How does a small helical protein hold a surface where hydrophobic strand residues lie among charged side chains and polar loops? It has to cover the greasy part while leaving polar groups with partners or water. That is the problem posed by this site on the translation elongation factor EFTu/EF1A C-terminal domain-containing protein from Herpetosiphon. All structures and binding effects here are computed, not measured.

Target sequence: MPIWIHFEFLWIPPHFGGHPNPPFETMMTLISWQKYGDSPNGEGRTIRWIEFDYDETTREGYARCQFLINTPLPQGWLEPGLLLELTFGNNRILAIGKIVEERNR

Starting minibinder, 75 residues: HRKSPGEGILEQAIKDIQTPEVTEYQLKRNRDTAITAYQYQGKDPYVRERFEEHTKIAKQVNKDNGFGVEFPKVN

Modelled complex:
């Protein structure tokens, strides 16, 4: 059973250290929980970008993603409000996210 | 007014550091998140207000817990 995560995000521009490419459908990124990054199980998890809205002018967006590996998360780690750091598996942060309730549109 | 992602991120960042469980590591990451949101959307007066609030609170949290987090000047 796939585990879904929904978040709003700011896609960091390249001149602030971000990635030169915009998000794209089926992209895979790592996420880390800002609050839990130094905790047990706090290692980054890979998500696949299934559906997203992204405004190229403001670089704001909303994404609906699936975890690539369905290993259970600790209780409460999908709670709306939690802050996420998105990467491509290195130290470069692509985006900052905040978990939200699923948008119905 | 419609809340921007930067405002929402900053509101949550403020909440996250006002807990006794906060660590120095978390405060450093939280600071960087707040700076990024401000540098990105700080022309929005609501974002700017939240960033100023965050800075005030984060500095106090740093002091109260004896952490060594530095707060650089941000324009």
């Amino acid at each position: 059973m796939p585990i879904w995560i929904h978040f709003e995000f700011l896609w960091i521009p390249p001149h602030f250290g971000g990635h030169p490419n915009p998000p794209f459908e089926t992209m895979m990124t790592l996420i880390s929980w800002q609050k839990y990054g130094d905790s047990p199980n706090g290692e980054g998890r890979t998500i696949r970008w299934i559906e997203f809205d992204y405004d190229e002018t403001t670089r704001e967006g909303y994404a609906r993603c699936q975890f690539l590996i369905n290993t259970p998360l600790p209780q409460g780690w999908l709670e709306p409000g939690l802050l996420l750091e998105l990467t491509f598996g290195n130290n470069r942060i692509l985006a900052i996210g905040k978990i939200v309730e699923e948008r119905n549109r | 007014h419609r809340k921007s992602p930067g405002e929402g991120i900053l509101e949550q960042a403020i909440k996250d550091i006002q807990t006794p469980e906060v660590t120095e590591y978390q405060l450093k990451r939280n600071r960087d998140t707040a700076i990024t949101a401000y540098q990105y959307q700080g022309k929005d007066p609501y974002v700017r207000e939240r960033f100023e609030e965050h800075t005030k609170i984060a500095k106090q949290v740093n002091k109260d817990n004896g952490f060594g987090v530095e707060f650089p000047k941000v324009n």

Each candidate edits the current lead, the best design so far, and is compared with it. Edited residues always belong to the binder.

## Candidate 1: positions 26 and 40

Would editing glutamine 26 to tryptophan and tyrosine 40 to glutamate let this candidate outcompete the starting design? No, it is predicted to lose badly. In helix 2, Gln26 rests against target Lys35, and Tyr40 against target Leu10, Pro13 and Arg59. The candidate has no reliable pose, and this pairing cannot apportion blame.

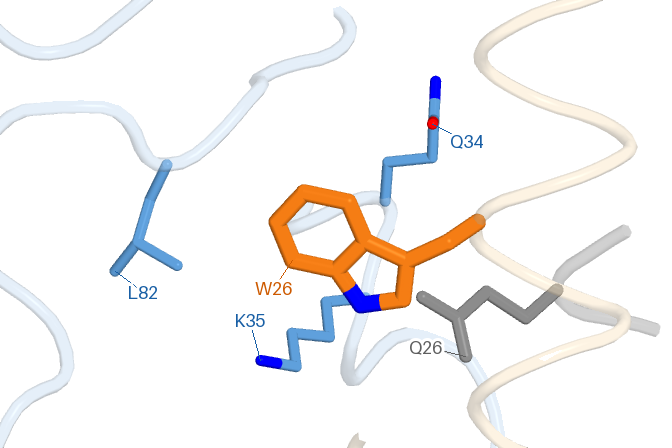
Glutamine 26 (gray) to tryptophan (orange), overlaid on the earlier pose, with target Gln34, Lys35 and Leu82 in blue. Dashes in these pictures mark polar contacts in a single prediction; a bond that most other predictions lack is treated as absent in the text.

## Candidate 2: position 26

Does editing glutamine 26 to aspartate lose or gain affinity? It loses predicted affinity, and its placement becomes uncertain. A negative charge near target Lys35 looks attractive, but aspartate may be too short to reproduce glutamine's packing.

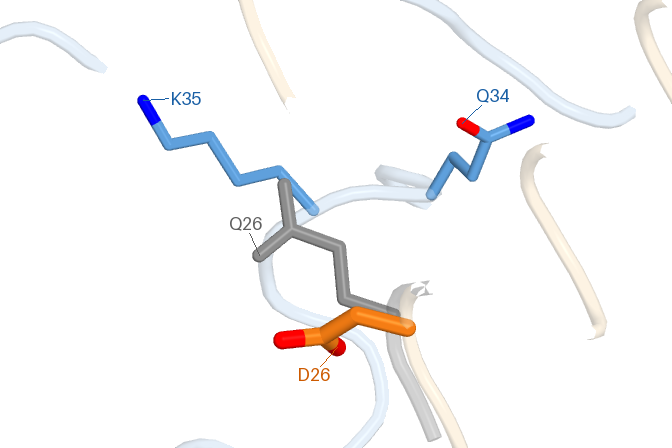
Glutamine 26 to aspartate, beside target Gln34 and Lys35.

## Candidate 3: position 30

How does editing asparagine 30 to histidine affect complex formation? It is predicted to disfavour it. Asn30, in helix 2, only grazes target Gln34. No dependable pose emerges for histidine, whose ring may need more room.

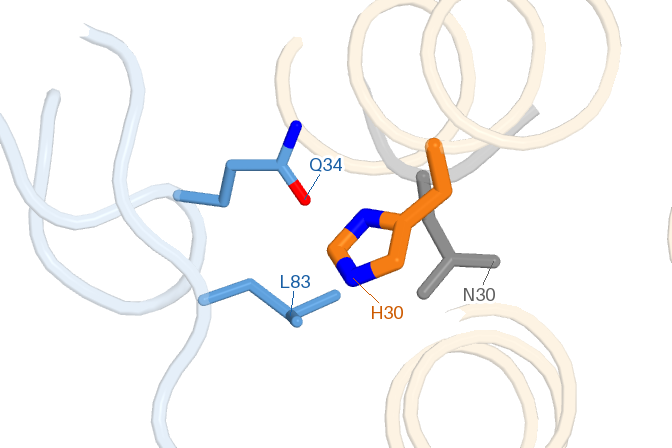
Asparagine 30 to histidine, near target Gln34 and Leu83.

## Candidate 4: positions 9 and 40

Is affinity gained or lost with isoleucine 9 to asparagine and tyrosine 40 to lysine? A loss is predicted, with no clear binding geometry. Ile9, in helix 1, covers target Leu10, Leu83 and Ile96. Polar asparagine probably suits that hydrophobic patch poorly, though replacing Tyr40 may also contribute.

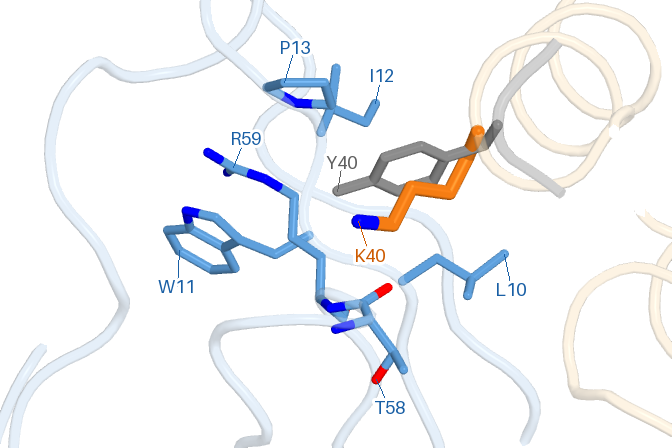
Tyrosine 40 to lysine, near target Leu10, Pro13 and Arg59.

## Candidate 5: positions 23 and 25

Would a candidate with threonine 23 to arginine and tyrosine 25 to histidine beat the current lead? No, it is expected to fall far behind. Thr23, in a loop, brushes target Asp38, while Tyr25 in helix 2 lies on target Gly37 and Asp38. Arginine could in principle pair with that aspartate, but no trustworthy pose supports this, and either edit could be responsible.

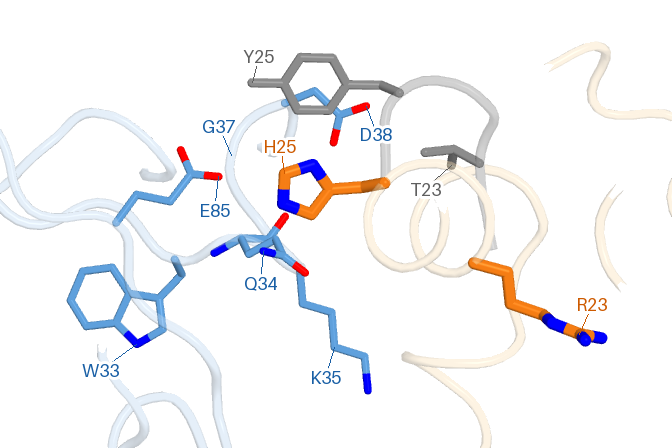
Threonine 23 to arginine and tyrosine 25 to histidine, overlaid on the earlier pose near target Gly37 and Asp38.

## Candidate 6: position 26

Does glutamine 26 to tryptophan alone lower or raise affinity? Predicted affinity drops steeply, and the binder cannot be placed reliably. The bulky indole may not fit beside target Lys35. This edit could account for candidate 1, leaving glutamate at position 40 unjudged.

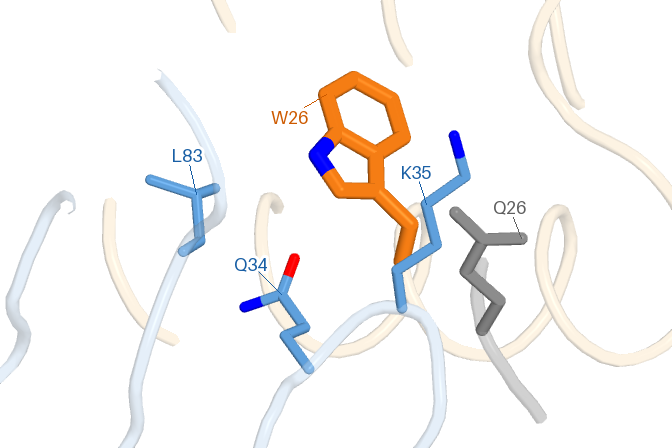
Glutamine 26 to tryptophan, overlaid on the earlier pose near target Gln34, Lys35 and Leu83.

## Candidate 7: positions 4 and 16

What do serine 4 to glutamine and aspartate 16 to lysine do to complex formation? They are predicted to hinder it. Ser4, in a loop, skims target Glu60, and Asp16, in helix 1, skims target Leu83. These faint contacts do not explain the loss, and the new pose is uncertain.

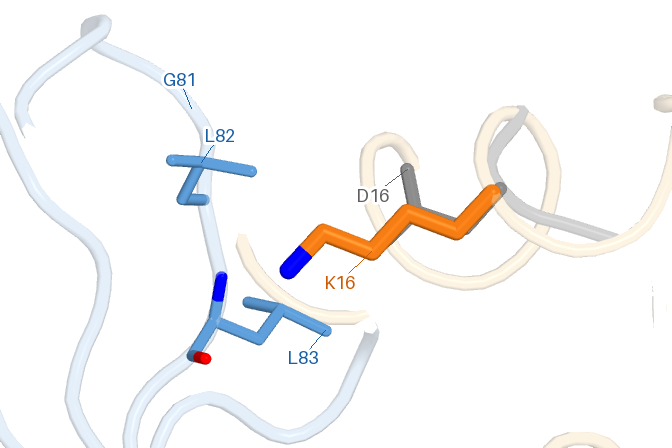
Aspartate 16 to lysine, overlaid on the earlier pose near target Gly81, Leu82 and Leu83.

## Candidate 8: positions 26 and 29

Do glutamine 26 to phenylalanine and arginine 29 to leucine gain or lose affinity? The predicted loss is large, with no settled pose. Arg29, in helix 2, forms a salt bridge to target Glu85 that leucine cannot make. However, a ring at position 26 could be damaging enough by itself.

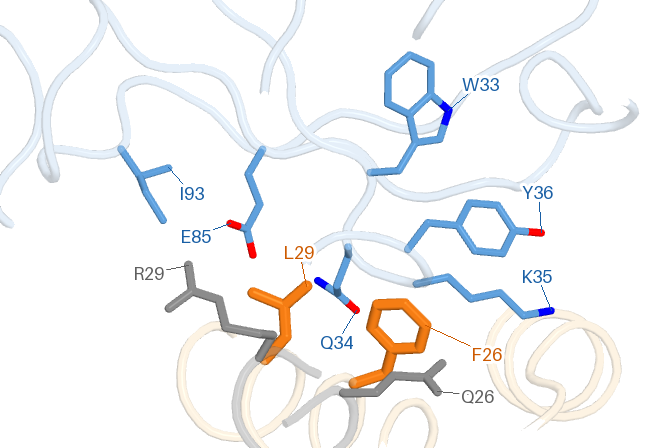
Glutamine 26 to phenylalanine and arginine 29 to leucine, overlaid on the earlier pose near target Lys35 and Glu85.

## Candidate 9: position 16

Would the aspartate 16 to tyrosine candidate outcompete the current lead? No, it is predicted to lose. A ring might seem a good neighbour for target Leu83, which Asp16 hardly reaches, but no convincing arrangement results.

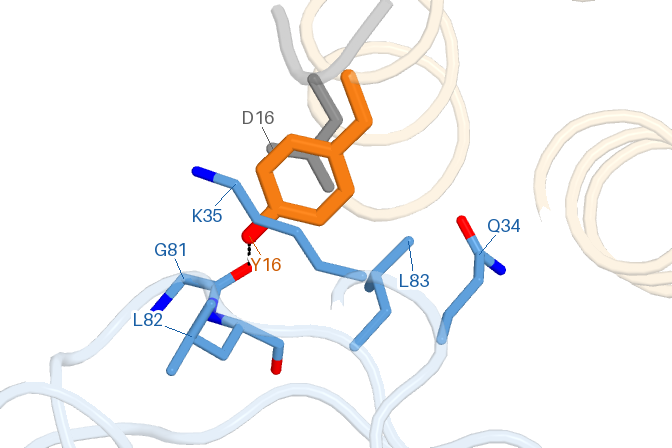
Aspartate 16 to tyrosine, near target Lys35 and Leu83.

## Candidate 10: positions 8 and 9

Does affinity fall or rise with glycine 8 to tyrosine and isoleucine 9 to tyrosine? Computed affinity falls. In helix 1, Gly8 just meets target Lys98, and Ile9 covers the hydrophobic patch. Two rings may overcrowd this face, although the geometry is unresolved.

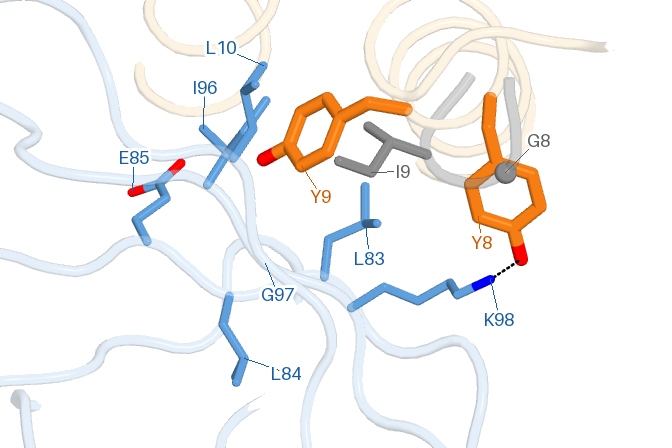
Glycine 8 and isoleucine 9 to tyrosine, near target Leu10, Leu83, Ile96 and Lys98.

## Candidate 11: position 2

How does editing arginine 2 to glutamate affect complex formation? It is predicted to leave it about the same, so the edit is not kept. Arg2, in a loop, grazes target Glu60, and glutamate makes no lasting contact. Tolerating a charge reversal suggests a peripheral position.

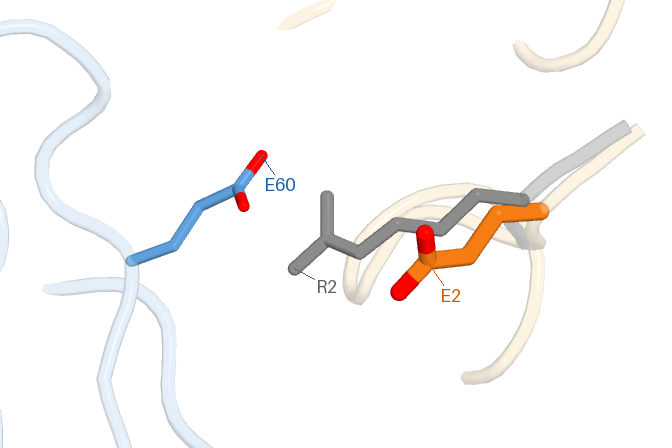
Arginine 2 to glutamate, near target Glu60.

## Candidate 12: position 16

Does editing aspartate 16 to glutamate gain or lose affinity? Neither: predicted affinity is roughly conserved, and the current lead stays. Glutamate keeps the charge and the light touch on target Leu83, adding only marginal contacts with target Lys35, Gly81 and Leu82.

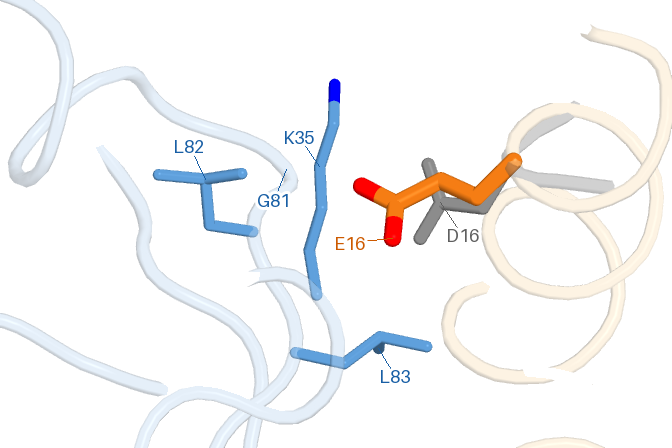
Aspartate 16 to glutamate, near target Lys35, Gly81, Leu82 and Leu83.

## Candidate 13: position 12

Would the glutamine 12 to lysine candidate beat the current lead? No, it is expected to lose. Gln12, in helix 1, lies against target Gly81 and Leu83. Lysine yields no dependable pose, perhaps because nearby target Lys98 repels it.

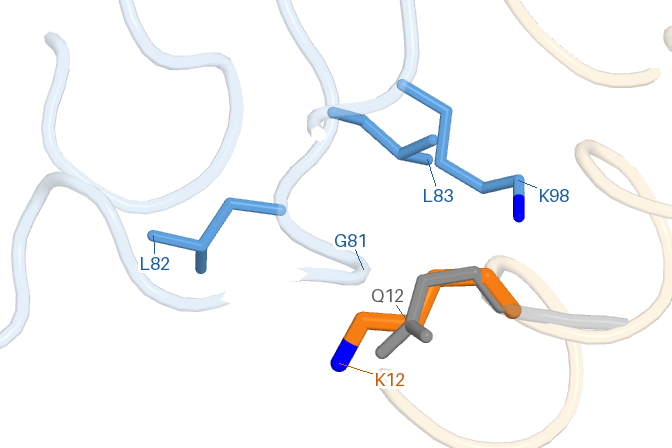
Glutamine 12 to lysine, near target Gly81, Leu83 and Lys98.

## Candidate 14: position 5

Does editing proline 5 to isoleucine lose or gain affinity? It gains greatly in predicted affinity and becomes the current lead. Pro5, in helix 1, contacts target Leu10 and Glu60. Ile5 keeps both, reaches target Glu8 and adds a backbone hydrogen bond to target Glu60. Unlike proline, isoleucine has a backbone NH to donate, which may help alongside its larger side chain. Elsewhere, binder Thr36 loses its packing with target Ile96, as does binder Tyr40 with target Leu10.

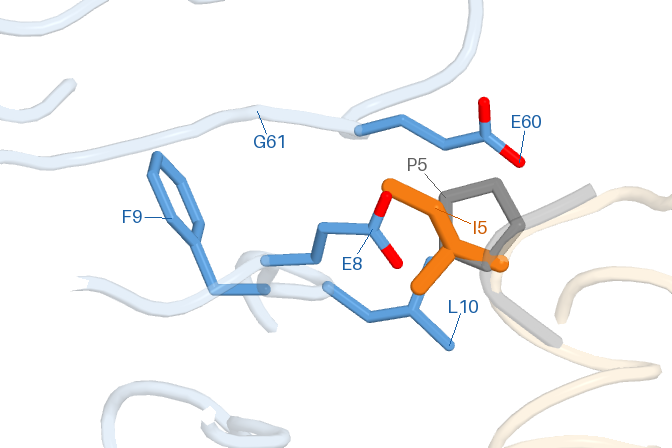
Proline 5 to isoleucine, near target Glu8, Leu10 and Glu60.

## Candidate 15: position 26

What does editing glutamine 26 to tyrosine do to complex formation? It is predicted to disfavour it strongly. Gln26 now only brushes target Gln34 and Lys35, yet a ring again leaves the binder without a credible pose. Light contact need not mean spare room.

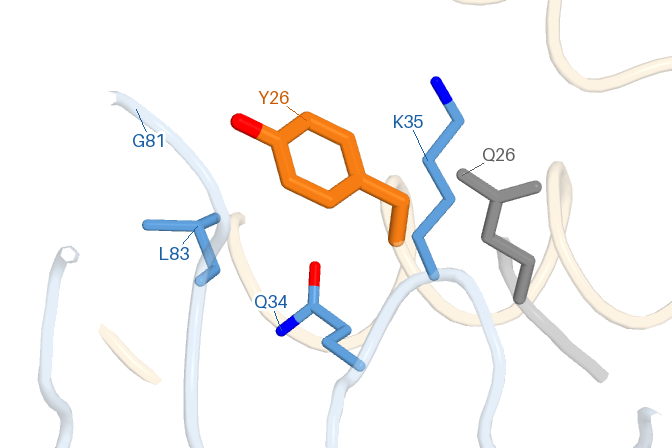
Glutamine 26 to tyrosine, overlaid on the earlier pose near target Gln34 and Lys35.

## Candidate 16: positions 8 and 30

Is affinity gained or lost with glycine 8 to serine and asparagine 30 to serine? A gain is predicted, and both edits carry forward. Where Gly8 merely grazes target Lys98, Ser8 hydrogen bonds to target Glu8 and Lys98. Asn30 by now hydrogen bonds to target Gln34, which Ser30 scarcely reaches. The contacts suggest Ser8 helps, but neither edit is tested alone.

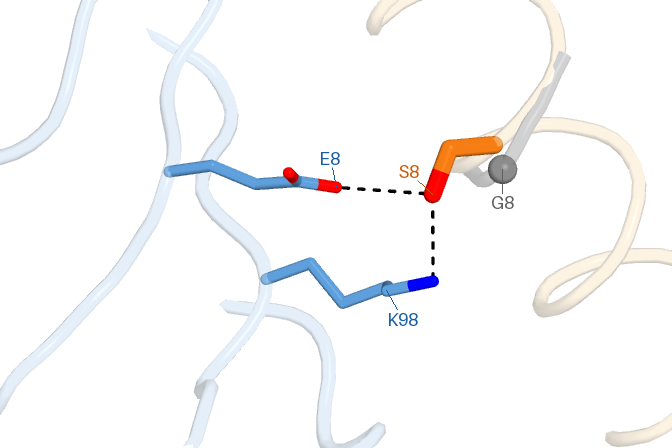
Glycine 8 to serine, near target Glu8 and Lys98.

## Candidate 17: position 16

Would aspartate 16 to tyrosine, in this new setting, outcompete the current lead? No, it is predicted to lose heavily. Tyr16 trades a faint contact with target Leu83 for one with target Lys35, and binder Ser8 loses its hydrogen bond to target Glu8. The ring, or the missing negative charge, may unsettle helix 1.

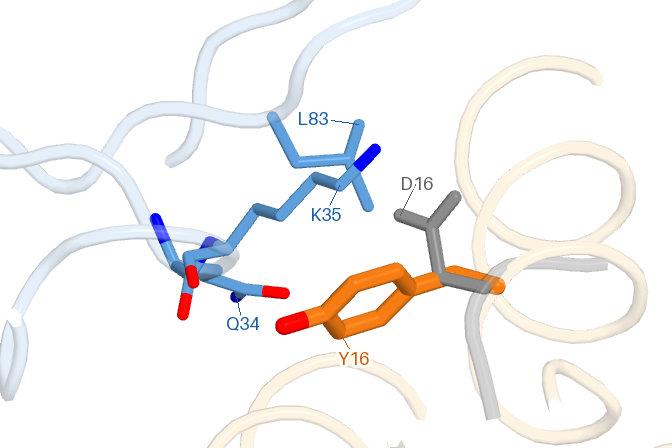
Aspartate 16 to tyrosine, near target Gln34, Lys35 and Leu83.

## Candidate 18: position 40

Does editing tyrosine 40 to valine lower or raise affinity? It raises predicted affinity and is kept. Tyr40 at this stage rests on target Pro13, whereas Val40 sits against target Leu10 and Arg59. Binder Thr33 also gains packing with target Ile96, and binder Gln41 a hydrogen bond to the backbone of target Thr58. A compact hydrophobic side chain may let helix 2 seat better.

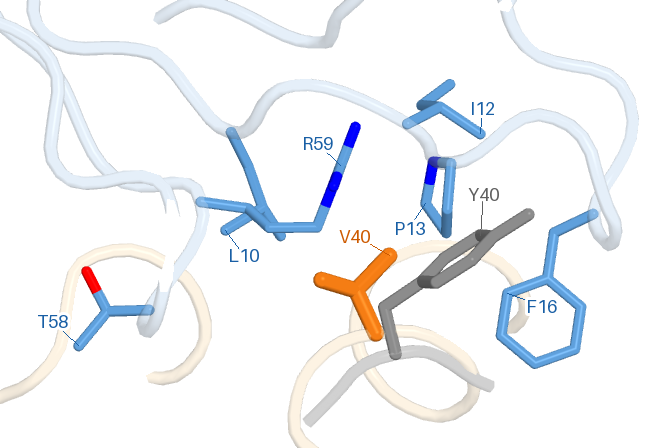
Tyrosine 40 to valine, near target Leu10, Pro13, Thr58 and Arg59.

## What this target wants

Candidate 18 is the best overall, carrying Ile5, Ser8, Ser30 and Val40. Its interface is confidently modelled, and it is predicted to bind far better than the start.

Final sequence: HRKSIGESILEQAIKDIQTPEVTEYQLKRSRDTAITAYQVQGKDPYVRERFEEHTKIAKQVNKDNGFGVEFPKVN

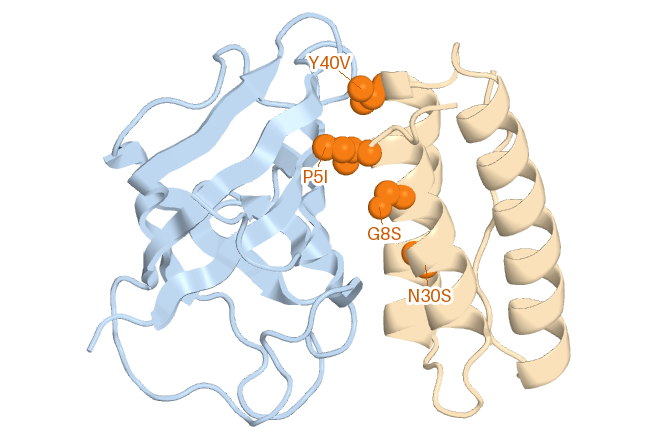
The final complex, with the target pale blue, the binder pale orange and side chains that differ from the start as orange spheres.

On helix 1, the predictions favour branched hydrophobic residues over the target's strands: Ile5 against target Glu8, Phe9 and Glu60, and Ile9 against target Leu83 and Ile96. Neutral polar residues complete this face, with Ser8 bridging target Glu8 and Lys98, and Gln12 lying on target Gly81, Leu83 and Lys98.

On helix 2, they favour glutamine at 26, hydrogen bonded to the backbone of target Lys35, and compact valine at 40. The binder's Arg29, Thr33 and Gln41 supply polar partners for target Glu85, Gln34 and Glu60 respectively, while its Tyr25, Thr36 and Gln39 cover target loops. None of those six is tested alone.

The predictions also favour keeping an acidic residue at binder position 16, and avoiding aromatic rings or aspartate at 26, tyrosine at 16, lysine at 12 and histidine at 30.